# Fitting a nanobody to a bacterial DUF488 protein

Let's begin with the surface our binder covers. On the target, a bacterial DUF488 domain-containing protein, a helix displays two glutamates, a phenylalanine and a leucine, while a neighbouring loop adds two more phenylalanines.

Here is the target: MKTGYFKQIDDNLKMGYVSISMYPSKNKNVLFEFKSLAPNWKLDQMLKAKNITETDFEKEYLVQLNYLNANTIFEEINFLTGGKEPILMTHGNKTSFCHRHILAKWFENELGIEIDEFKIGTVKRSNGYMKKITQKRLFENE

And here is our starting nanobody: QVQLQESGGGLVQAGGSLRLSCAASGNDISSDSVGWYRQAPGKEREFVAAILKGGETFYADSVKGRFTISRDNAKNTVYLQMNSLKPEDTAVYYCASRSSPYWGQGTQVTVSS

Folding the sequences together gives this model.
Amino acid sequence: MKTGYFKQIDDNLKMGYVSISMYPSKNKNVLFEFKSLAPNWKLDQMLKAKNITETDFEKEYLVQLNYLNANTIFEEINFLTGGKEPILMTHGNKTSFCHRHILAKWFENELGIEIDEFKIGTVKRSNGYMKKITQKRLFENE
Amino acid sequence: QVQLQESGGGLVQAGGSLRLSCAASGNDISSDSVGWYRQAPGKEREFVAAILKGGETFYADSVKGRFTISRDNAKNTVYLQMNSLKPEDTAVYYCASRSSPYWGQGTQVTVSS
């Protein structure tokens, strides 16, 4: 399971693309919408109107997620994608604040797994953002 | 081990309707998550619809508003009601559940113009 954003979808690459957005992607390669993982629309609108901070958004979104069983949700999504790796998709981009980073961190904490970013790889997630982890080689090439 | 049997396929005119059945044996399907998938010749198997054990339903965008998934606990059966059928819906339809995550023989649906 990975996270990503709809602009990354290549029509020639058939993955288990699952929307976790309240708003339709319009991309025909998206299999379905899993709206219980999307922020409720009130919370999303309050952030866009700047009536709450990103920190407040993260707190409230985590309250929403903590009503869910992470293991159950993880297993249901893997079943639903029918053998394709699930990629949880949003309208975001590479650099912006996005709930997918909060969600990925929540899965990692609850399940003890790693949630990479699609087409980027391993990332550090904090405060609703990601930062690519650059791994150095442990040994020089022979 | 749970076995699932697909039925209800057939030949139908475009704009017509069919109801597919996914009948379970050996397990109570009412506490299971069940999905419908389809495969046309030369294409990959694709997601169609699902109903989770909590009753939440999911649909592919290509079938939203036309297909309805439902559960009949008394009959231990999940149904896929397919309305406003199009030639593009022509495929072999398969059901699978979390307790029986294996593909059966499926049921053929053919939609003629």

Numbering runs sequentially along each chain, with no antibody scheme. All structures and outcomes are computed predictions, so experiments might disagree.

## Round 1

Grafting S33N, A96D, S97V and R98N onto the starting design greatly loosens its predicted grip. Originally, the binder's Ser33 hydrogen-bonds to target Glu76, and its Arg98 forms salt bridges with target Glu75 and Glu76. The variant cannot be placed reliably. Removing a positive charge and adding a negative one may suit this acidic helix poorly, but we cannot separate the four replacements.

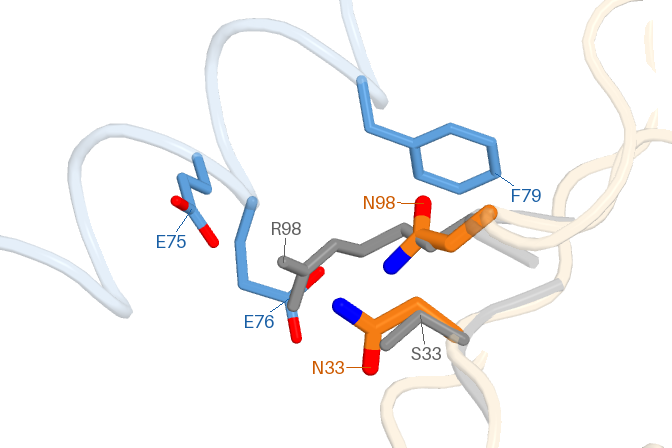
R98N and S33N overlaid on the earlier pose near target Glu75, Glu76 and Phe79, with old side chains gray, new ones orange and target residues blue. Here and below, any dashes link polar atoms that lie close in one sampled model; the text counts only contacts that most of the models share.

## Round 2

Judged against the running best, the S33L variant is predicted to bind worse. Binder Ser33 rests against target Phe79 while bonding to Glu76. Leucine is larger and lacks the hydroxyl for that bond, a plausible explanation, although its pose is uncertain.

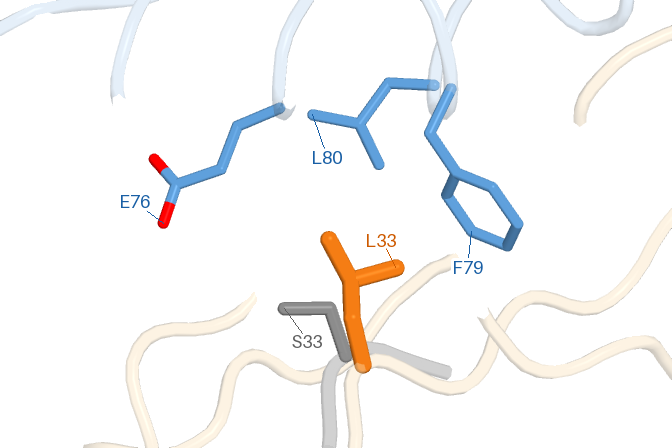
S33L beside target Glu76, Phe79 and Leu80.

## Round 3

In the predictions, G35R appears to compromise binding severely. Binder Gly35 only grazes target Phe79, and with arginine no dependable pose emerges. There is probably too little room for a long, charged side chain.

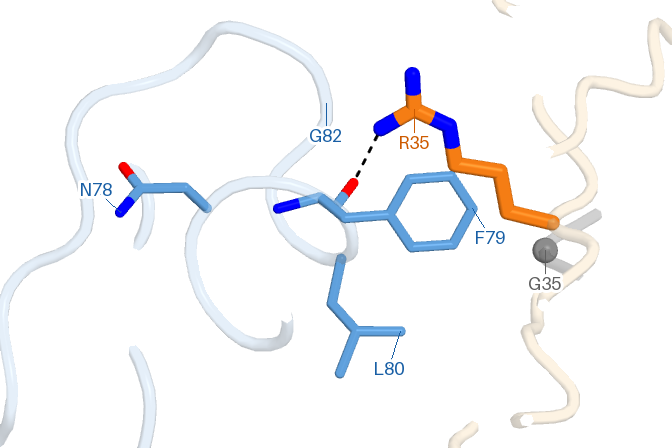
G35R near target Phe79 and Leu80.

## Round 4

Put simply, combining V34I, G35K, F58Y and Y59T is expected to make this binder stick far less tightly. Of these binder residues, only Phe58 makes substantial contact, with target Phe32, Glu33, Phe34 and Leu80. The new contacts are unresolved. Lysine may repeat arginine's trouble at position 35, though any of the four could contribute.

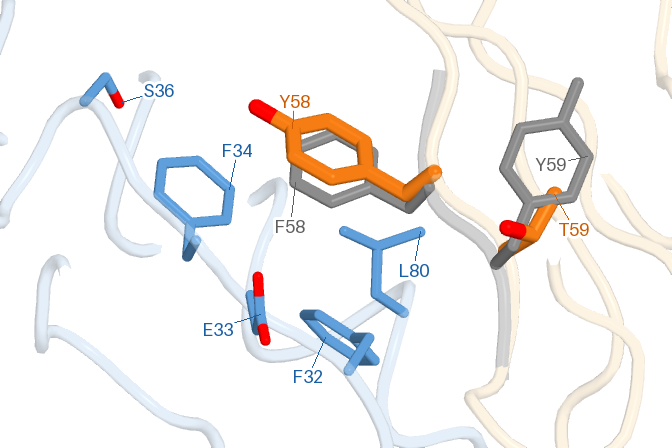
F58Y and Y59T overlaid on the earlier pose near target Phe32, Glu33 and Phe34.

## Round 5

So, F58L versus the running best: the variant binds far tighter in the model, and we carry it forward. This CDR2 leucine still touches target Phe32, Phe34 and Leu80, but no longer Glu33. Elsewhere, binder Arg98 settles against target Glu75, while binder Tyr37 loses its hydrogen bond to the backbone of target Phe79. A smaller hydrophobic group may fit better against the target's rings, though the contacts hardly explain so large a gain.

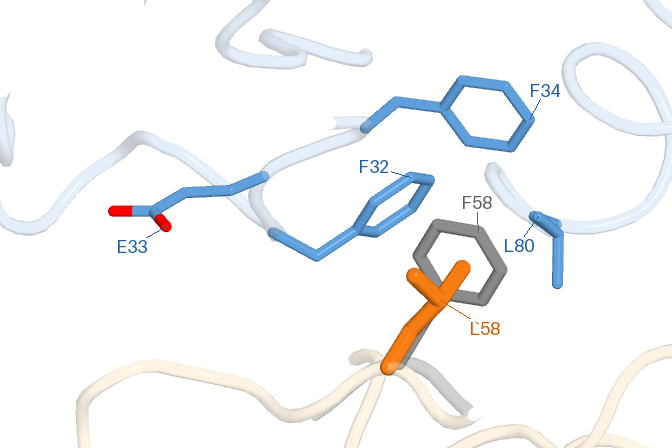
F58L among target Phe32, Glu33, Phe34 and Leu80.

## Round 6

Where do S33T, K53S, G54S and G55N leave us? Predicted affinity improves, and all four join the running best. Binder Thr33 keeps the hydrogen bond to target Glu76 and extends its packing from Phe79 to Glu76 and Leu80.

Where binder Lys53 merely brushes target Glu76, Ser53 bonds to it through both backbone and side chain. Binder Glu56 also gains hydrogen bonds to target Ser36, although a few packing contacts disappear elsewhere. Binder positions 54 and 55 make no lasting contact, so 33 and 53 are the likelier contributors.

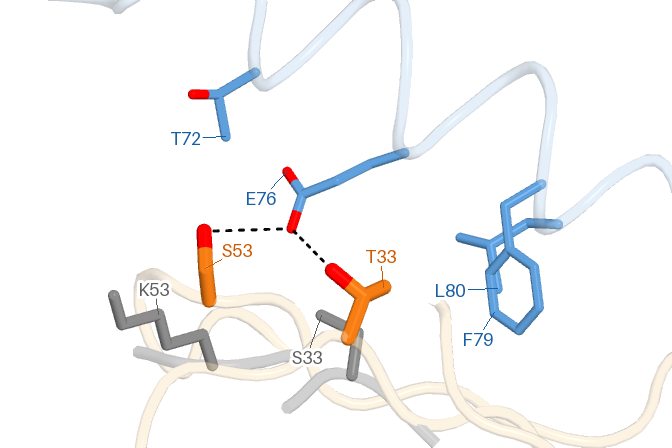
S33T and K53S near target Thr72, Glu76, Phe79 and Leu80.

## Round 7

Grafting S53A, E56R, L58F and S97N onto the running best sharply loosens its computed grip, leaving no trustworthy pose. We remove the binder groups that bond to target Ser36 and, at position 53, the hydroxyl that bonds to target Glu76. We also restore the less favored phenylalanine. Each could cost something.

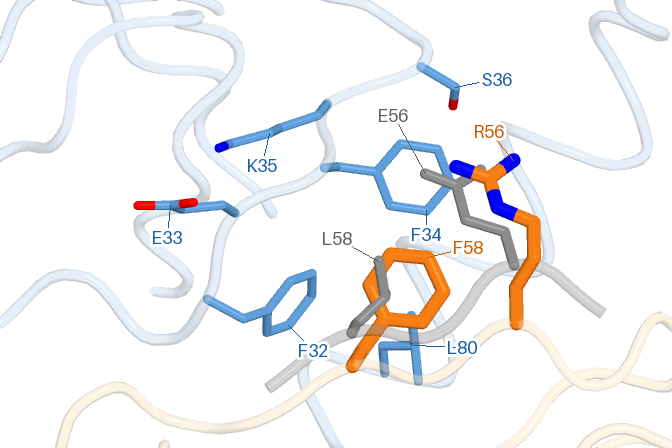
L58F and E56R near target Phe32, Phe34 and Ser36.

## Round 8

Set against the running best, A96L is judged about equivalent in predicted binding, so alanine stays. Both side chains lie against target Phe79, while binder Thr33 loses touch with target Leu80 in the variant. The extra bulk seems tolerated without adding anything.

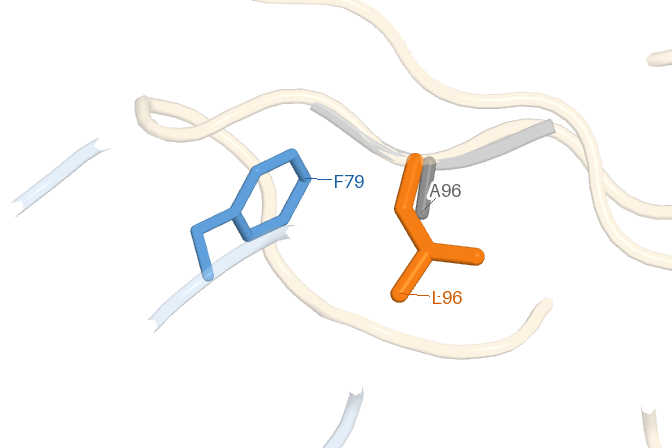
A96L beside target Phe79.

## Round 9

By the calculations, L52F appears to compromise binding badly. Binder Leu52 contacts target Phe34 and Glu76; phenylalanine trades Phe34 for Leu80. Binder Tyr37 gains contacts, but the binder's Thr33 and Ala50 both lose target Leu80, and its Ser53 loses the backbone bond to target Glu76. The ring seems to crowd out its neighbours.

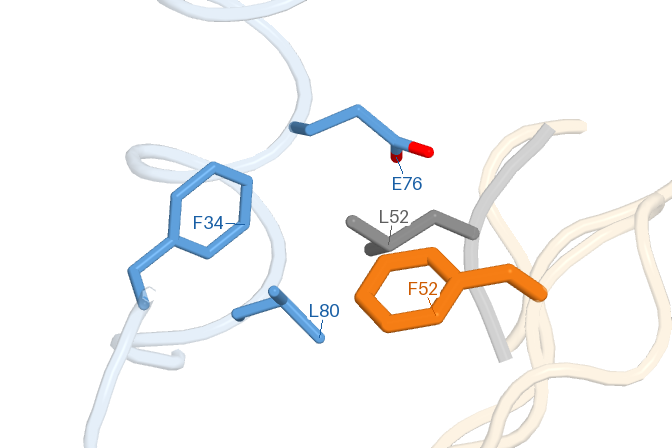
L52F among target Phe34, Glu76 and Leu80.

## Round 10

Put simply, T33S is predicted to make the binder stick less tightly. Serine keeps the hydrogen bond to target Glu76 and the contact with Phe79, but gives up packing against Glu76 and Leu80. Binder Ala50 also loses target Leu80, and binder Glu56 its bonds to target Ser36. This reversal isolates threonine's methyl group, which may steady the surrounding interface.

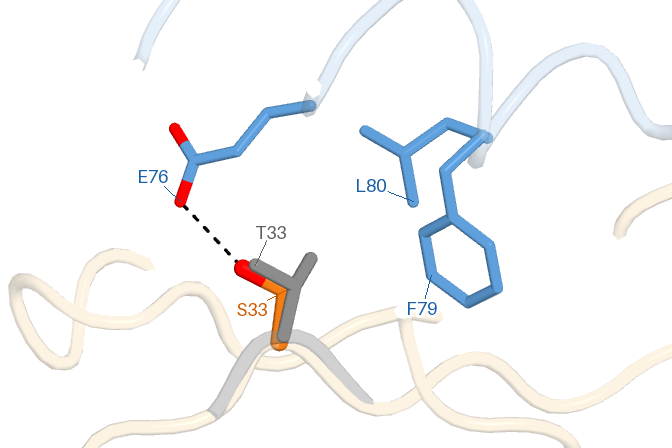
T33S beside target Glu76, Phe79 and Leu80.

## Round 11

So, D28S, R98L, S99R and S100N versus the running best: they bind about the same in the model, and we adopt none. Binder Leu98 still touches target Glu75 and Phe79, without arginine's salt bridge or its contact with Glu76. The other three positions make no stable contact either way. The bridge looks dispensable here, though the accompanying charge changes could be compensating.

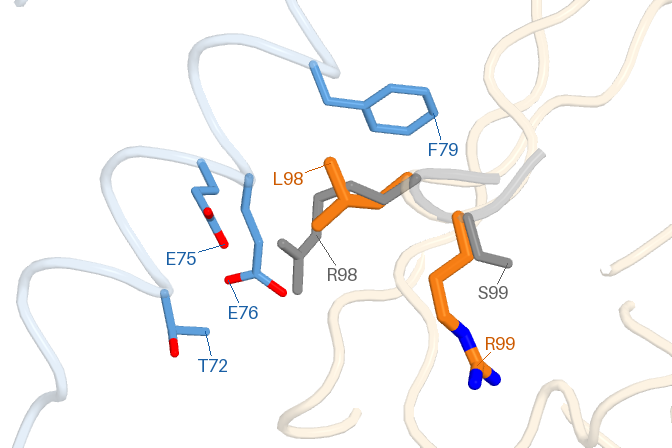
R98L and S99R near target Glu75, Glu76 and Phe79.

## Round 12

As for the status of S31N, predicted affinity is essentially retained, and the running best stands. Neither serine nor asparagine at this CDR1 position engages the target consistently, which probably explains the indifference.

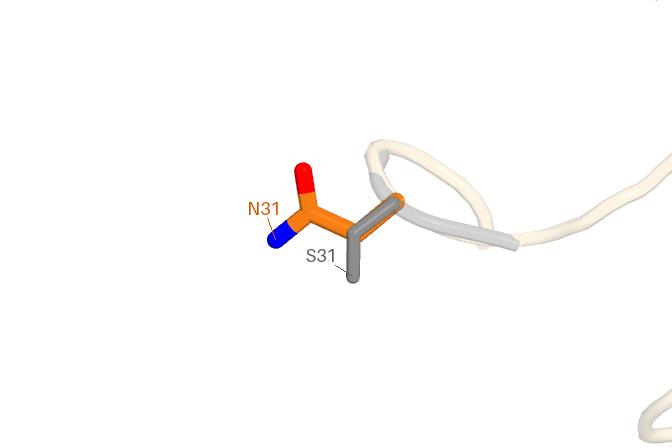
S31N, with no target residue close enough to draw.

## Round 13

Grafting A50G, S53Y, E56P and S97L onto the running best greatly loosens its modelled grip. Binder Gly50 scarcely reaches target Leu80, which binder Phe47 now contacts. Binder Tyr53 meets target Thr72 and keeps the backbone bond to Glu76, but loses the side-chain bond. Binder Pro56 abandons target Ser36, while Leu97 stays marginal. The lost hydrogen bonds are plausible culprits, though none is isolated.

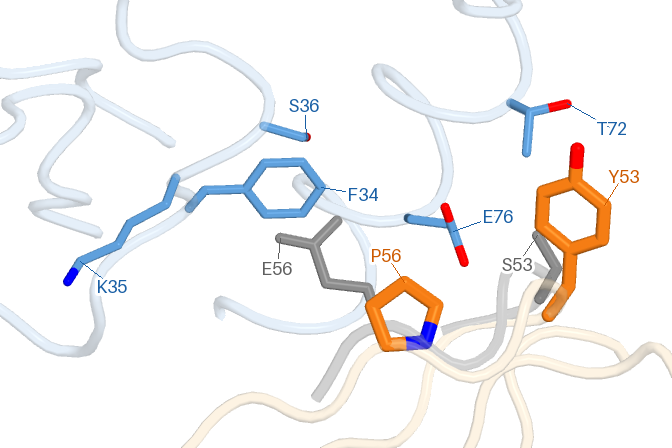
S53Y and E56P near target Ser36, Thr72 and Glu76.

## Round 14

Compared with the running best, the variant carrying A50V, L58T, A96R and P101E is predicted to bind far worse. The original residues make nonpolar contacts with target Leu80, Phe32, Phe34 and Phe79. We have no reliable new pose, but polar and charged groups probably suit these surfaces poorly.

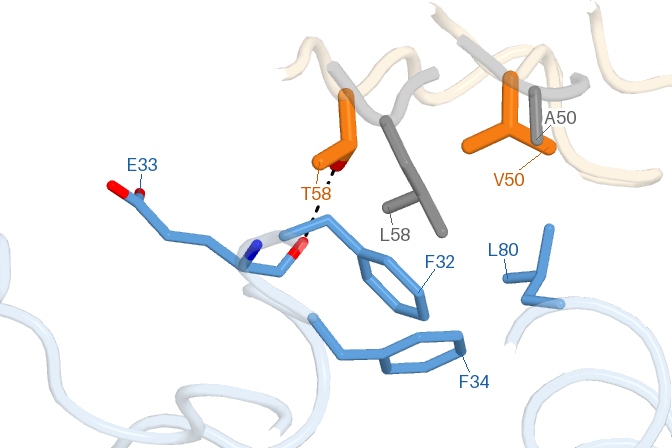
L58T and A50V near target Phe32, Phe34 and Leu80.

## Round 15

In the predictions, combining T33S, A50L, S53N and A96G appears to compromise binding heavily. The replaced residues engage target Glu76, Phe79 and Leu80, and the variant's placement is uncertain. T33S is unfavorable alone; resizing the other three may compound the damage.

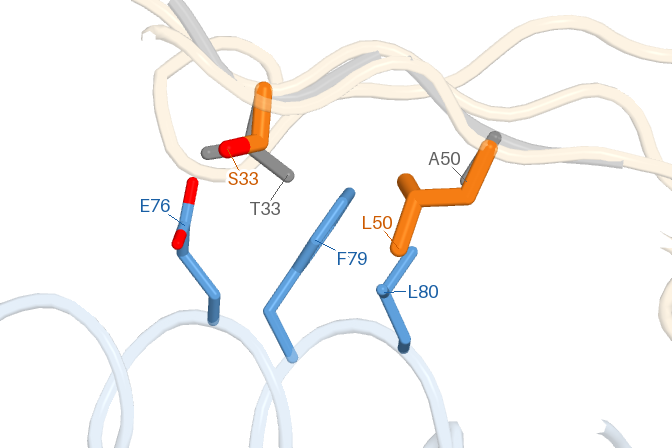
T33S and A50L overlaid on the earlier pose near target Glu76, Phe79 and Leu80.

## What this target wants

The overall best comes from round 6 and carries S33T, K53S, G54S, G55N and F58L. It is predicted to bind far better than the start, with a confidently modelled interface.

Here is its sequence: QVQLQESGGGLVQAGGSLRLSCAASGNDISSDTVGWYRQAPGKEREFVAAILSSNETLYADSVKGRFTISRDNAKNTVYLQMNSLKPEDTAVYYCASRSSPYWGQGTQVTVSS

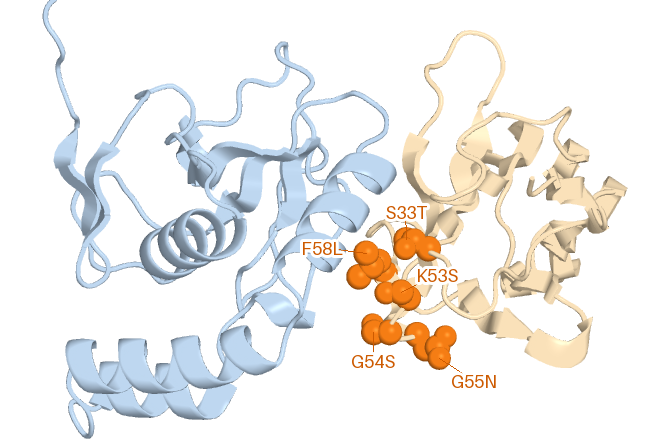
The final complex, with the target pale blue, the binder pale orange and side chains that differ from the start as orange spheres.

The predictions favor compact side chains at the centre of the interface. The clearest preferences are binder Leu58 against target Phe32 and Phe34, binder Thr33 against target Glu76, Phe79 and Leu80, and leucine over phenylalanine at binder position 52. With support only from grouped replacements, they also favor binder Ser53 bonding to target Glu76, binder Glu56 bonding to target Ser36, and binder Ala50 against target Leu80.

In CDR3, binder positions 96, 98 and 101 cover target Phe79, with leucine tolerated at 96 and, alongside other changes, at 98. What the predictions discourage in the binder is leucine at 33, long charged residues at 35, phenylalanine at 52 or 58 and, more tentatively, new charges facing the target's hydrophobic patch.